User: A lone methionine, with a glutamate beside it, marks this site on ClpS, the ATP-dependent Clp protease adaptor protein from Leptospira. How does this 86-residue minibinder meet it?

Target: MTEQNQPSIFEETKTHFDSVYSYFVILFNDSIHEFSYVEDCLMKLCFKTKKDAKKIAMEAHTNGKAVCFQGSMEECETVAENMTNANLTVILGL

Starting binder: QKFLTPEERKILDRLEKKAKKVAKRFEKRAAGITDPEERKRFEKFNRRFLRFFEKQVEKLAEENPEKLTKKAPIFADILEALAAAN

Co-folded model of the target and the binder:
Amino acid sequence: MTEQNQPSIFEETKTHFDSVYSYFVILFNDSIHEFSYVEDCLMKLCFKTKKDAKKIAMEAHTNGKAVCFQGSMEECETVAENMTNANLTVILGL
Amino acid sequence: QKFLTPEERKILDRLEKKAKKVAKRFEKRAAGITDPEERKRFEKFNRRFLRFFEKQVEKLAEENPEKLTKKAPIFADILEALAAAN
Repeated sequence: MTEQNQPSIFEETKTHFDSVYSYFVILFNDSIHEFSYVEDCLMKLCFKTKKDAKKIAMEAHTNGKAVCFQGSMEECETVAENMTNANLTVILGL
Repeated sequence: QKFLTPEERKILDRLEKKAKKVAKRFEKRAAGITDPEERKRFEKFNRRFLRFFEKQVEKLAEENPEKLTKKAPIFADILEALAAAN
């Protein structure tokens, strides 16, 4: 009920389905942590493969920020809080 | 619970001002959303975004204010991009 409680499930259009997955968690390059630690957090907390974790960590390093998770608002909030508790710098996005 | 230097306080004030600007733009966007359920979700996101942002800034300021100084331009750029996204 709680995780799958969508408003008006039977009355929703296809566009509402897409908006459920339109939220992001954005990882900042804070230059504090080793790449291996950041990669481990991306795998454990953002559910990334090792390959994708390396790409995201490098993008954050190179570009200053990288999207590290996409999902529902509740999923993104949980991921962002977990990343913050691991001392990584993240923000929520649309 | 640490005292902030005047420079660090100035940086926090600037970030808070930008976050309020983002919040105002989110409210404006919410007023233009015709689907009531989509508006409700967006308004909920706006509240959670601000709470999460404030908590993160407070944690940095309390634990290591010089990191807040170092990251303030990046935070400001992200906030501005979010405000401008529609």

Reply: Every structure here is a model, and every binding outcome is a prediction drawn from it, not a measurement. On binder helix 2, Lys44, Phe45 and Arg48 surround that methionine, target Met73, and Arg48 pairs with target Glu74 and Glu77. Binder Phe45, Phe49 and Gln56 follow the target strand containing Val90 to Gly93, while helix 3 lies against target Phe28, Asp30, Thr89 and Ile91. Each mutant is built on the best design so far, the incumbent, and its substitutions carry forward only if it wins.

User: Does the Gln56→Glu + Pro65→Leu mutant retain less affinity than the starting binder?

Reply: Yes, it is predicted to retain less. Binder Gln56 rests on target Thr84 and hydrogen-bonds to the Val90 backbone, while binder Pro65, in helix 3, makes no lasting contact. The mutant cannot be placed reliably. Glutamate lacks glutamine's hydrogen-bond donor, which may matter, but neither substitution is isolated.

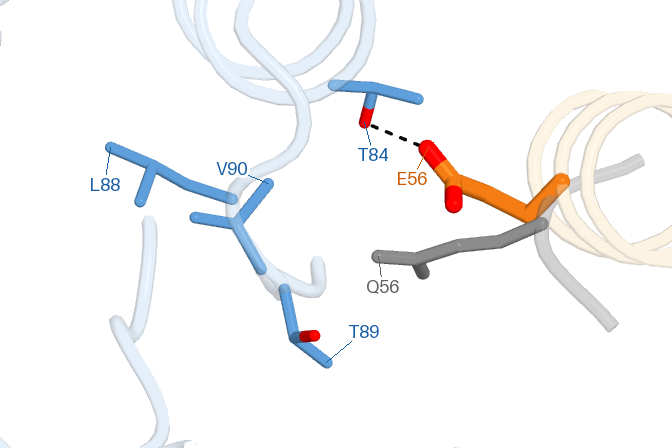
Gln56→Glu, with the old side chain in gray, the new one in orange, and target residues including Thr84 and Val90 in blue. In every panel, a dashed line is a polar contact in that particular model; the text goes by what most predictions agree on, which may be fewer bonds.

User: Is Lys44→Leu worse at binding than the incumbent?

Reply: No, it is predicted to be far better, and it becomes the incumbent. The lysine lies against target Met73, whereas the leucine only grazes target Phe17 and Tyr23. The binder shifts: its Arg41 reaches the target's Ser22 backbone and Leu94, and its Lys67 meets target Asn87. The gain may owe more to this repositioning than to leucine's own contacts.

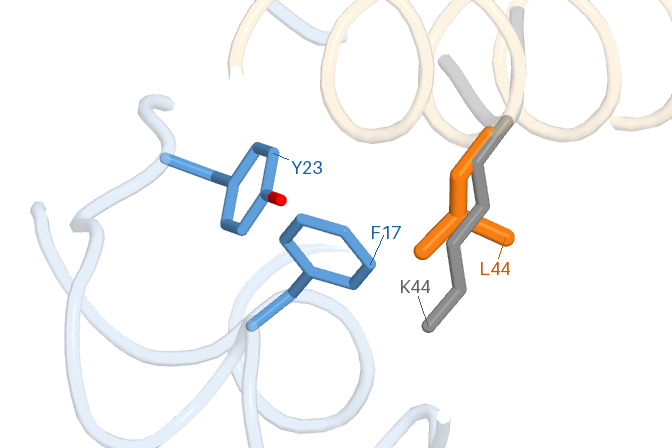
Lys44→Leu near target Phe17 and Tyr23, with the old binder laid onto the new pose.

User: Describe the change in predicted affinity from Lys67→Gln + Lys70→Arg.

Reply: Predicted affinity falls. On helix 3, Gln67 hydrogen-bonds to target Asn87 where lysine simply touched it, and Arg70 keeps target Ile32 while bonding to the Ser31 backbone. Elsewhere, binder Arg41 loses its bond to target Ser22, and binder Phe45 leaves target Leu92. Those losses may outweigh the new bonds.

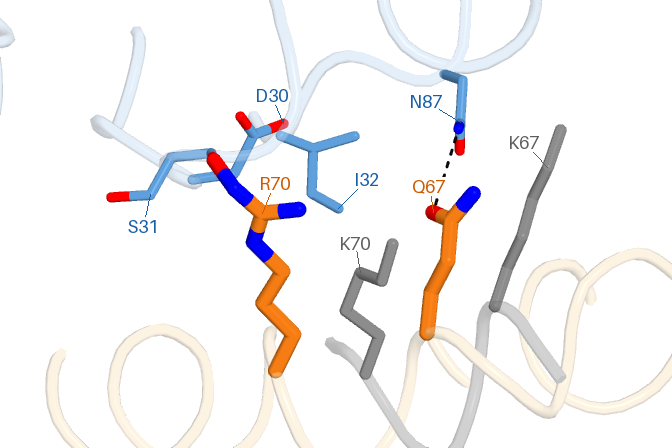
Lys67→Gln + Lys70→Arg with target Ser31, Ile32 and Asn87.

User: Should Phe49→Tyr be avoided?

Reply: Yes, modelled binding drops. Binder Phe49 sits against Ile91 and Leu92 on the target strand, but tyrosine only brushes Leu92. Its hydroxyl is probably a poor match for this greasy patch.

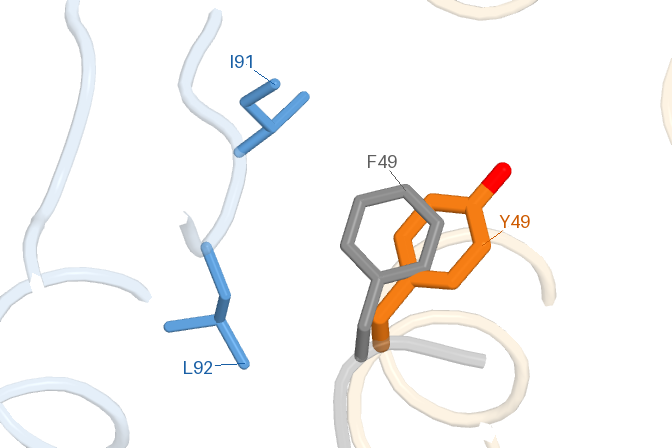
Phe49→Tyr beside target Ile91 and Leu92.

User: Were the binder to carry Glu37→Asp + Arg41→Phe + Phe52→Tyr, how would it fare?

Reply: Likely far worse than the incumbent. Along helix 2, Glu37 hydrogen-bonds to target His16 and Tyr21, Arg41 to the target's Ser22 backbone, and Phe52 covers target Ala80 and Leu92. No dependable pose emerges for the mutant, so the shorter acid, the lost arginine and the added hydroxyl all remain suspects.

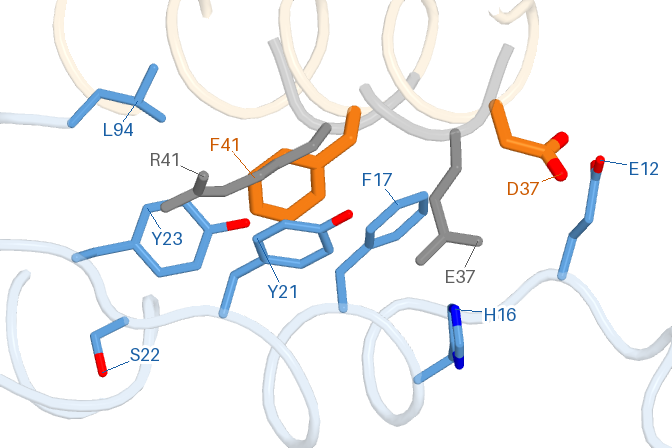
Glu37→Asp + Arg41→Phe near target His16, Tyr21 and Ser22, with the mutant laid onto the earlier pose.

User: What's the verdict on Phe45→Tyr + Lys59→Met?

Reply: Unfavourable, with much weaker predicted binding. Binder Phe45 nestles among target Tyr23, Met73, Leu92, Gly93 and Leu94, and binder Lys59, further along helix 2, hydrogen-bonds to target Asn85. Methionine cannot replace that donor, but the mutant's placement is too uncertain to blame either substitution.

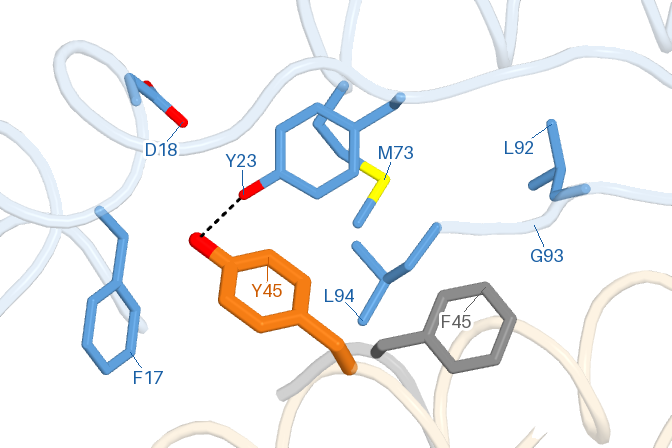
Phe45→Tyr among target Tyr23, Met73 and Leu92.

User: Does Phe49→Met + Phe52→Ile + Lys70→Arg retain less affinity than the incumbent?

Reply: No, it is predicted to hold more, and all three carry forward. Met49 keeps target Leu92 but gives up Ile91, Ile52 still covers target Ala80 and Leu92, and Arg70 stays on target Ile32. Binder Gln56 and Lys59 gain hydrogen bonds to target Thr84 and Asn87, respectively. Slimmer nonpolar side chains may let helix 2 settle better, though the credit belongs to the set.

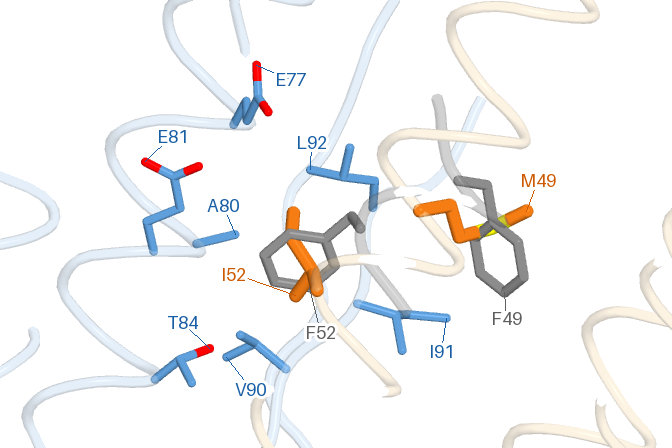
Phe49→Met + Phe52→Ile facing target Ala80, Ile91 and Leu92.

User: Is Gln56→Asn worse at binding than this incumbent?

Reply: Yes, far worse in the prediction. Asparagine keeps the hydrogen bonds to target Thr84 and the Val90 backbone but loses glutamine's close packing against target Thr89 and Val90. One methylene shorter, it may reach its partners only at the cost of a snug fit.

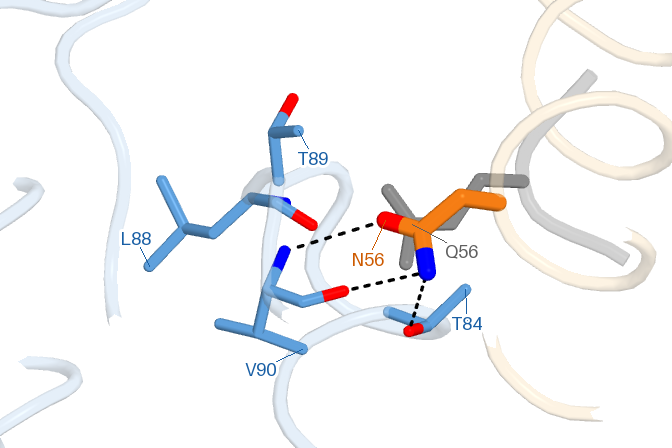
Gln56→Asn with target Thr84, Thr89 and Val90.

User: How does predicted affinity change with Lys67→Glu + Lys71→Ser + Ile74→Met?

Reply: Predicted affinity falls. On helix 3, Glu67 leans more fully on target Ile32, and Met74 trades target Asp30 for Phe28 and Thr89. Ser71 loses both the lysine's contact with target Ile32 and its hydrogen bond to Thr89. Serine's short reach is a plausible cause, although it is not tested alone.

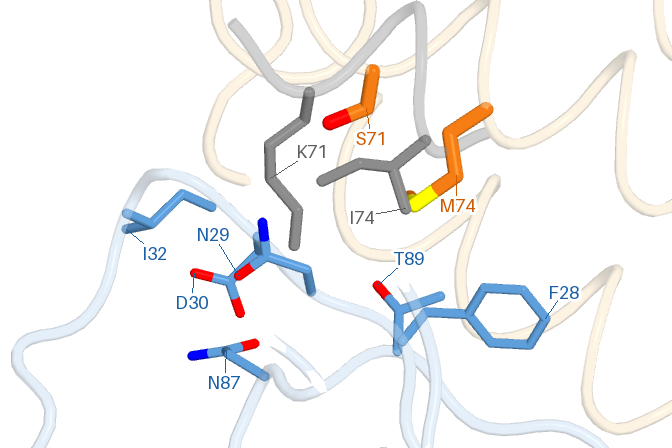
Lys71→Ser + Ile74→Met near target Phe28, Asp30, Ile32 and Thr89.

User: Should Arg48→Leu + Gln56→Asn be avoided?

Reply: Yes, computed binding drops sharply. Leu48 still touches target Met73 and Glu77 but cannot form arginine's salt bridge to the latter. Asn56 again keeps its hydrogen bonds while shedding packing. Since Gln56→Asn is already very costly alone, the leucine's share is unclear.

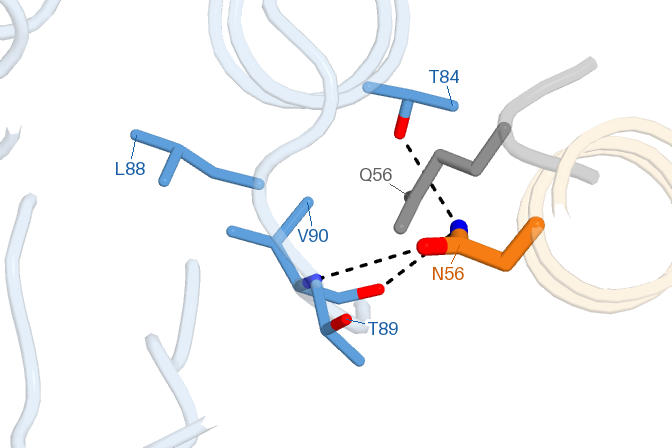
Gln56→Asn beside target Thr84 and Val90.

User: Were the binder to carry Leu44→Lys + Phe45→Tyr, how would it fare?

Reply: Likely better, making it the new incumbent. Lys44 keeps the leucine's current contact with target Met73 and adds a salt bridge to Glu74, which binder Arg48 now also reaches. Tyr45 retains the ring's packing and hydrogen-bonds to the target's Leu92 backbone. Both residues appear on the losing side of earlier comparisons, so their value seems to depend on each other or on the surrounding substitutions.

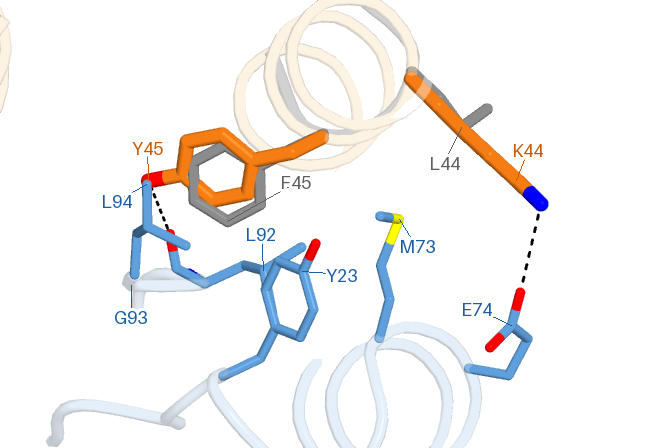
Leu44→Lys + Phe45→Tyr with target Met73, Glu74 and Leu92.

User: What's the verdict on Lys59→Thr?

Reply: Unfavourable, with weaker predicted binding. The lysine lies along target Asn85 and hydrogen-bonds to Asn87, whereas threonine holds onto nothing consistently. It is probably too short to span the gap.

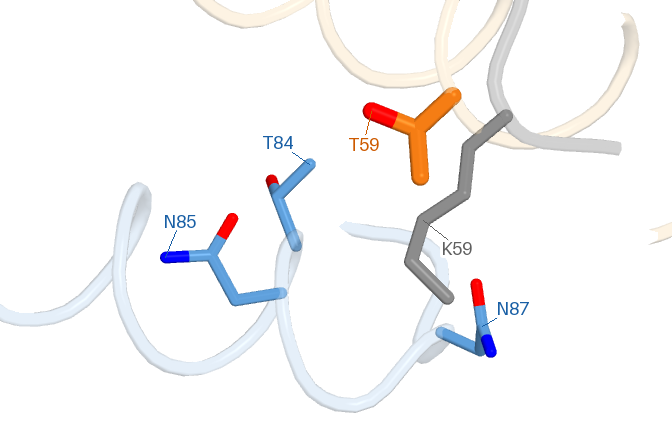
Lys59→Thr opposite target Thr84, Asn85 and Asn87.

User: Does Arg48→Leu + Glu63→Lys + Lys71→Leu retain less affinity than the incumbent?

Reply: Yes, it is expected to retain far less. Leu48 forfeits the salt bridges to target Glu74 and Glu77. Leu71 still touches target Asp30 but loses the salt bridge there and the hydrogen bond to Thr89. Binder position 63 gives up only a glancing contact with target Asn87. Leaving the target's acids without partners is the likeliest explanation.

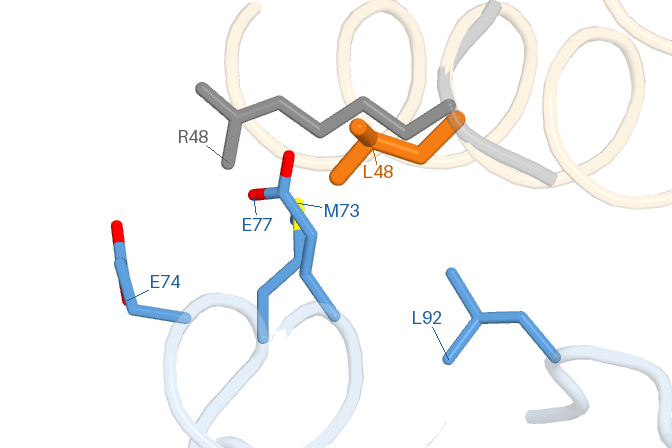
Arg48→Leu among target Met73, Glu74, Glu77 and Leu92.

User: Is Lys10→Arg + Met49→Phe worse at binding than the incumbent?

Reply: Yes, it is modelled as worse. Position 10, on binder helix 1, stays out of the interface either way. Phe49 meets target Ile91 in place of Leu92, and binder Arg48 loses its bridge to target Glu74. Flexible methionine may fit this version of the interface better, though an indirect effect of Arg10 is not excluded.

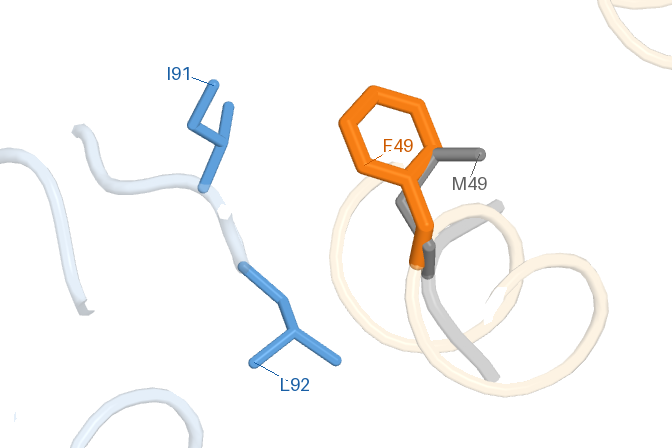
Met49→Phe next to target Ile91 and Leu92.

User: Describe the change in predicted affinity from Gln56→Asn on the present incumbent.

Reply: Predicted affinity falls steeply. Glutamine fits against target Thr84 and Val90 and bonds to the Val90 backbone, while the asparagine mutant finds no convincing placement. The need for glutamine's length appears to persist in this background.

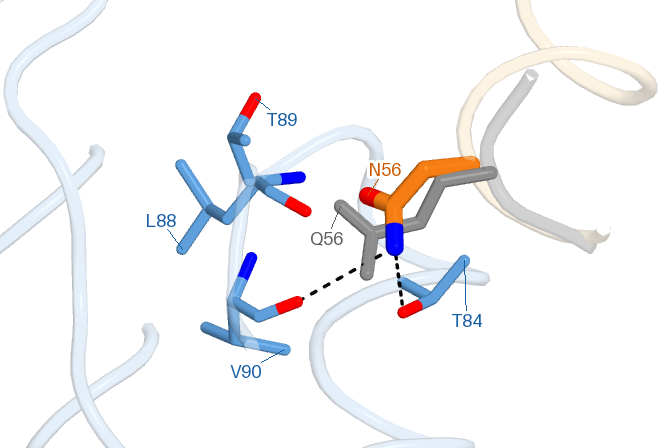
Gln56→Asn near target Thr84, Leu88 and Val90.

User: Should Gln56→Asn + Lys71→Leu be avoided?

Reply: Yes, expected binding drops a long way. The pair alters the residues that bond to target Val90, Asp30 and Thr89, and the resulting pose is too uncertain to read. Asn56 could account for the fall unaided, so this says little about Leu71.

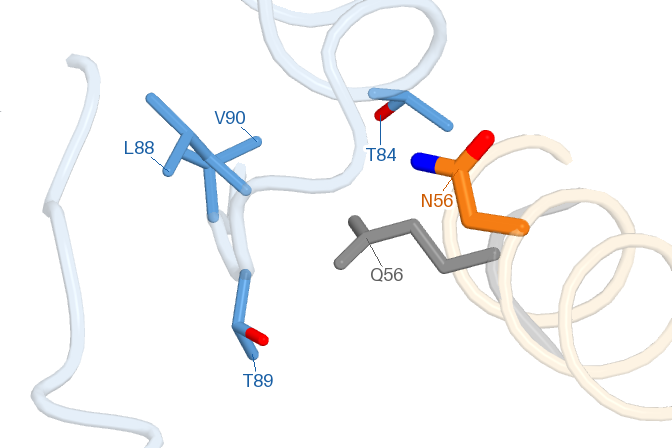
Gln56→Asn by target Thr84 and Val90, with the mutant superimposed on the earlier pose.

User: Were the binder to carry Lys71→Leu + Ala85→Pro, how would it fare?

Reply: Likely far worse than the incumbent. Leucine stays against target Asp30 without lysine's salt bridge, and lets go of target Ile32 and Thr89. Binder position 85 has no stable contact before or after, but proline could fray the end of helix 3, so both may contribute.

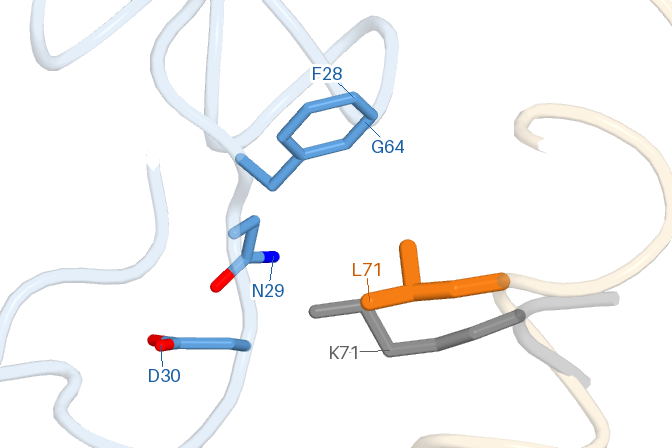
Lys71→Leu near target Phe28, Asn29 and Asp30, with the old binder laid onto the new pose.

User: What's the verdict on Gln56→Arg + Lys71→His + Leu82→Val?

Reply: Unfavourable, with far weaker predicted binding and a different pose. Arg56 abandons target Val90 and bonds to Asn87 and the Thr84 backbone. His71 keeps only target Ile32. On helix 3, Val82 settles on target Phe28 and Ile91, where leucine merely skimmed Ile91. The new contacts apparently do not make up for the lost polar anchors.

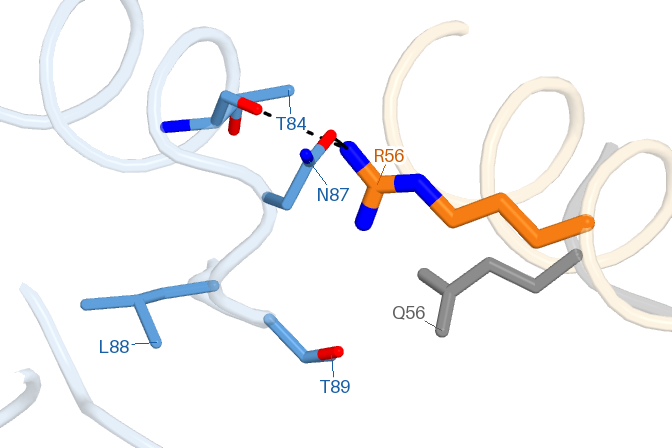
Gln56→Arg with target Thr84 and Asn87, the old binder superimposed on the new pose.

User: Which design comes out best overall?

Reply: The incumbent established by Leu44→Lys + Phe45→Tyr, which has a confidently modelled interface and is predicted to bind far better than the start. With position 44 back to lysine, its net substitutions are Phe45→Tyr + Phe49→Met + Phe52→Ile + Lys70→Arg.

Final binder: QKFLTPEERKILDRLEKKAKKVAKRFEKRAAGITDPEERKRFEKYNRRMLRIFEKQVEKLAEENPEKLTRKAPIFADILEALAAAN

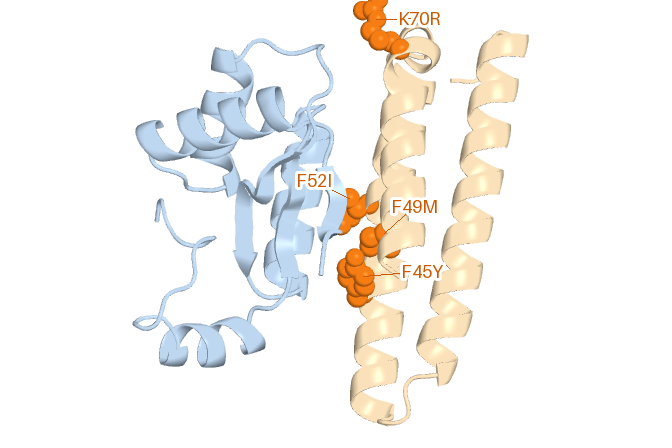
The whole final complex, with the target pale blue, the binder pale orange, and side chains that differ from the start as orange spheres.

User: What does this target want from a binder?

Reply: The predictions most clearly favour glutamine at binder position 56, long enough to fit against target Thr84 and Val90 while bonding to the Val90 backbone. They also favour long, positive side chains around the edges: Lys44 and Arg48 by target Glu74 and Glu77, Lys59 by target Asn85 and Asn87, and Lys71 between target Asp30 and Thr89. Support for positions 48 and 71 comes only from combined substitutions, and position 44 depends on context, since leucine wins in the starting background.

In the middle, the favoured binder has Tyr45 against target Tyr23 and Met73, bonding to the Leu92 backbone, with nonaromatic Met49 and Ile52 covering target Leu92. These are supported in combination, not singly. Binder Phe75 and Ile78 add nonpolar contacts from helix 3 but are untested.

The predictions argue against shortening Gln56 or Lys59 and against tyrosine at position 49. Mutants that put a charge at 56, or remove it from 48 or 71, also consistently fare worse.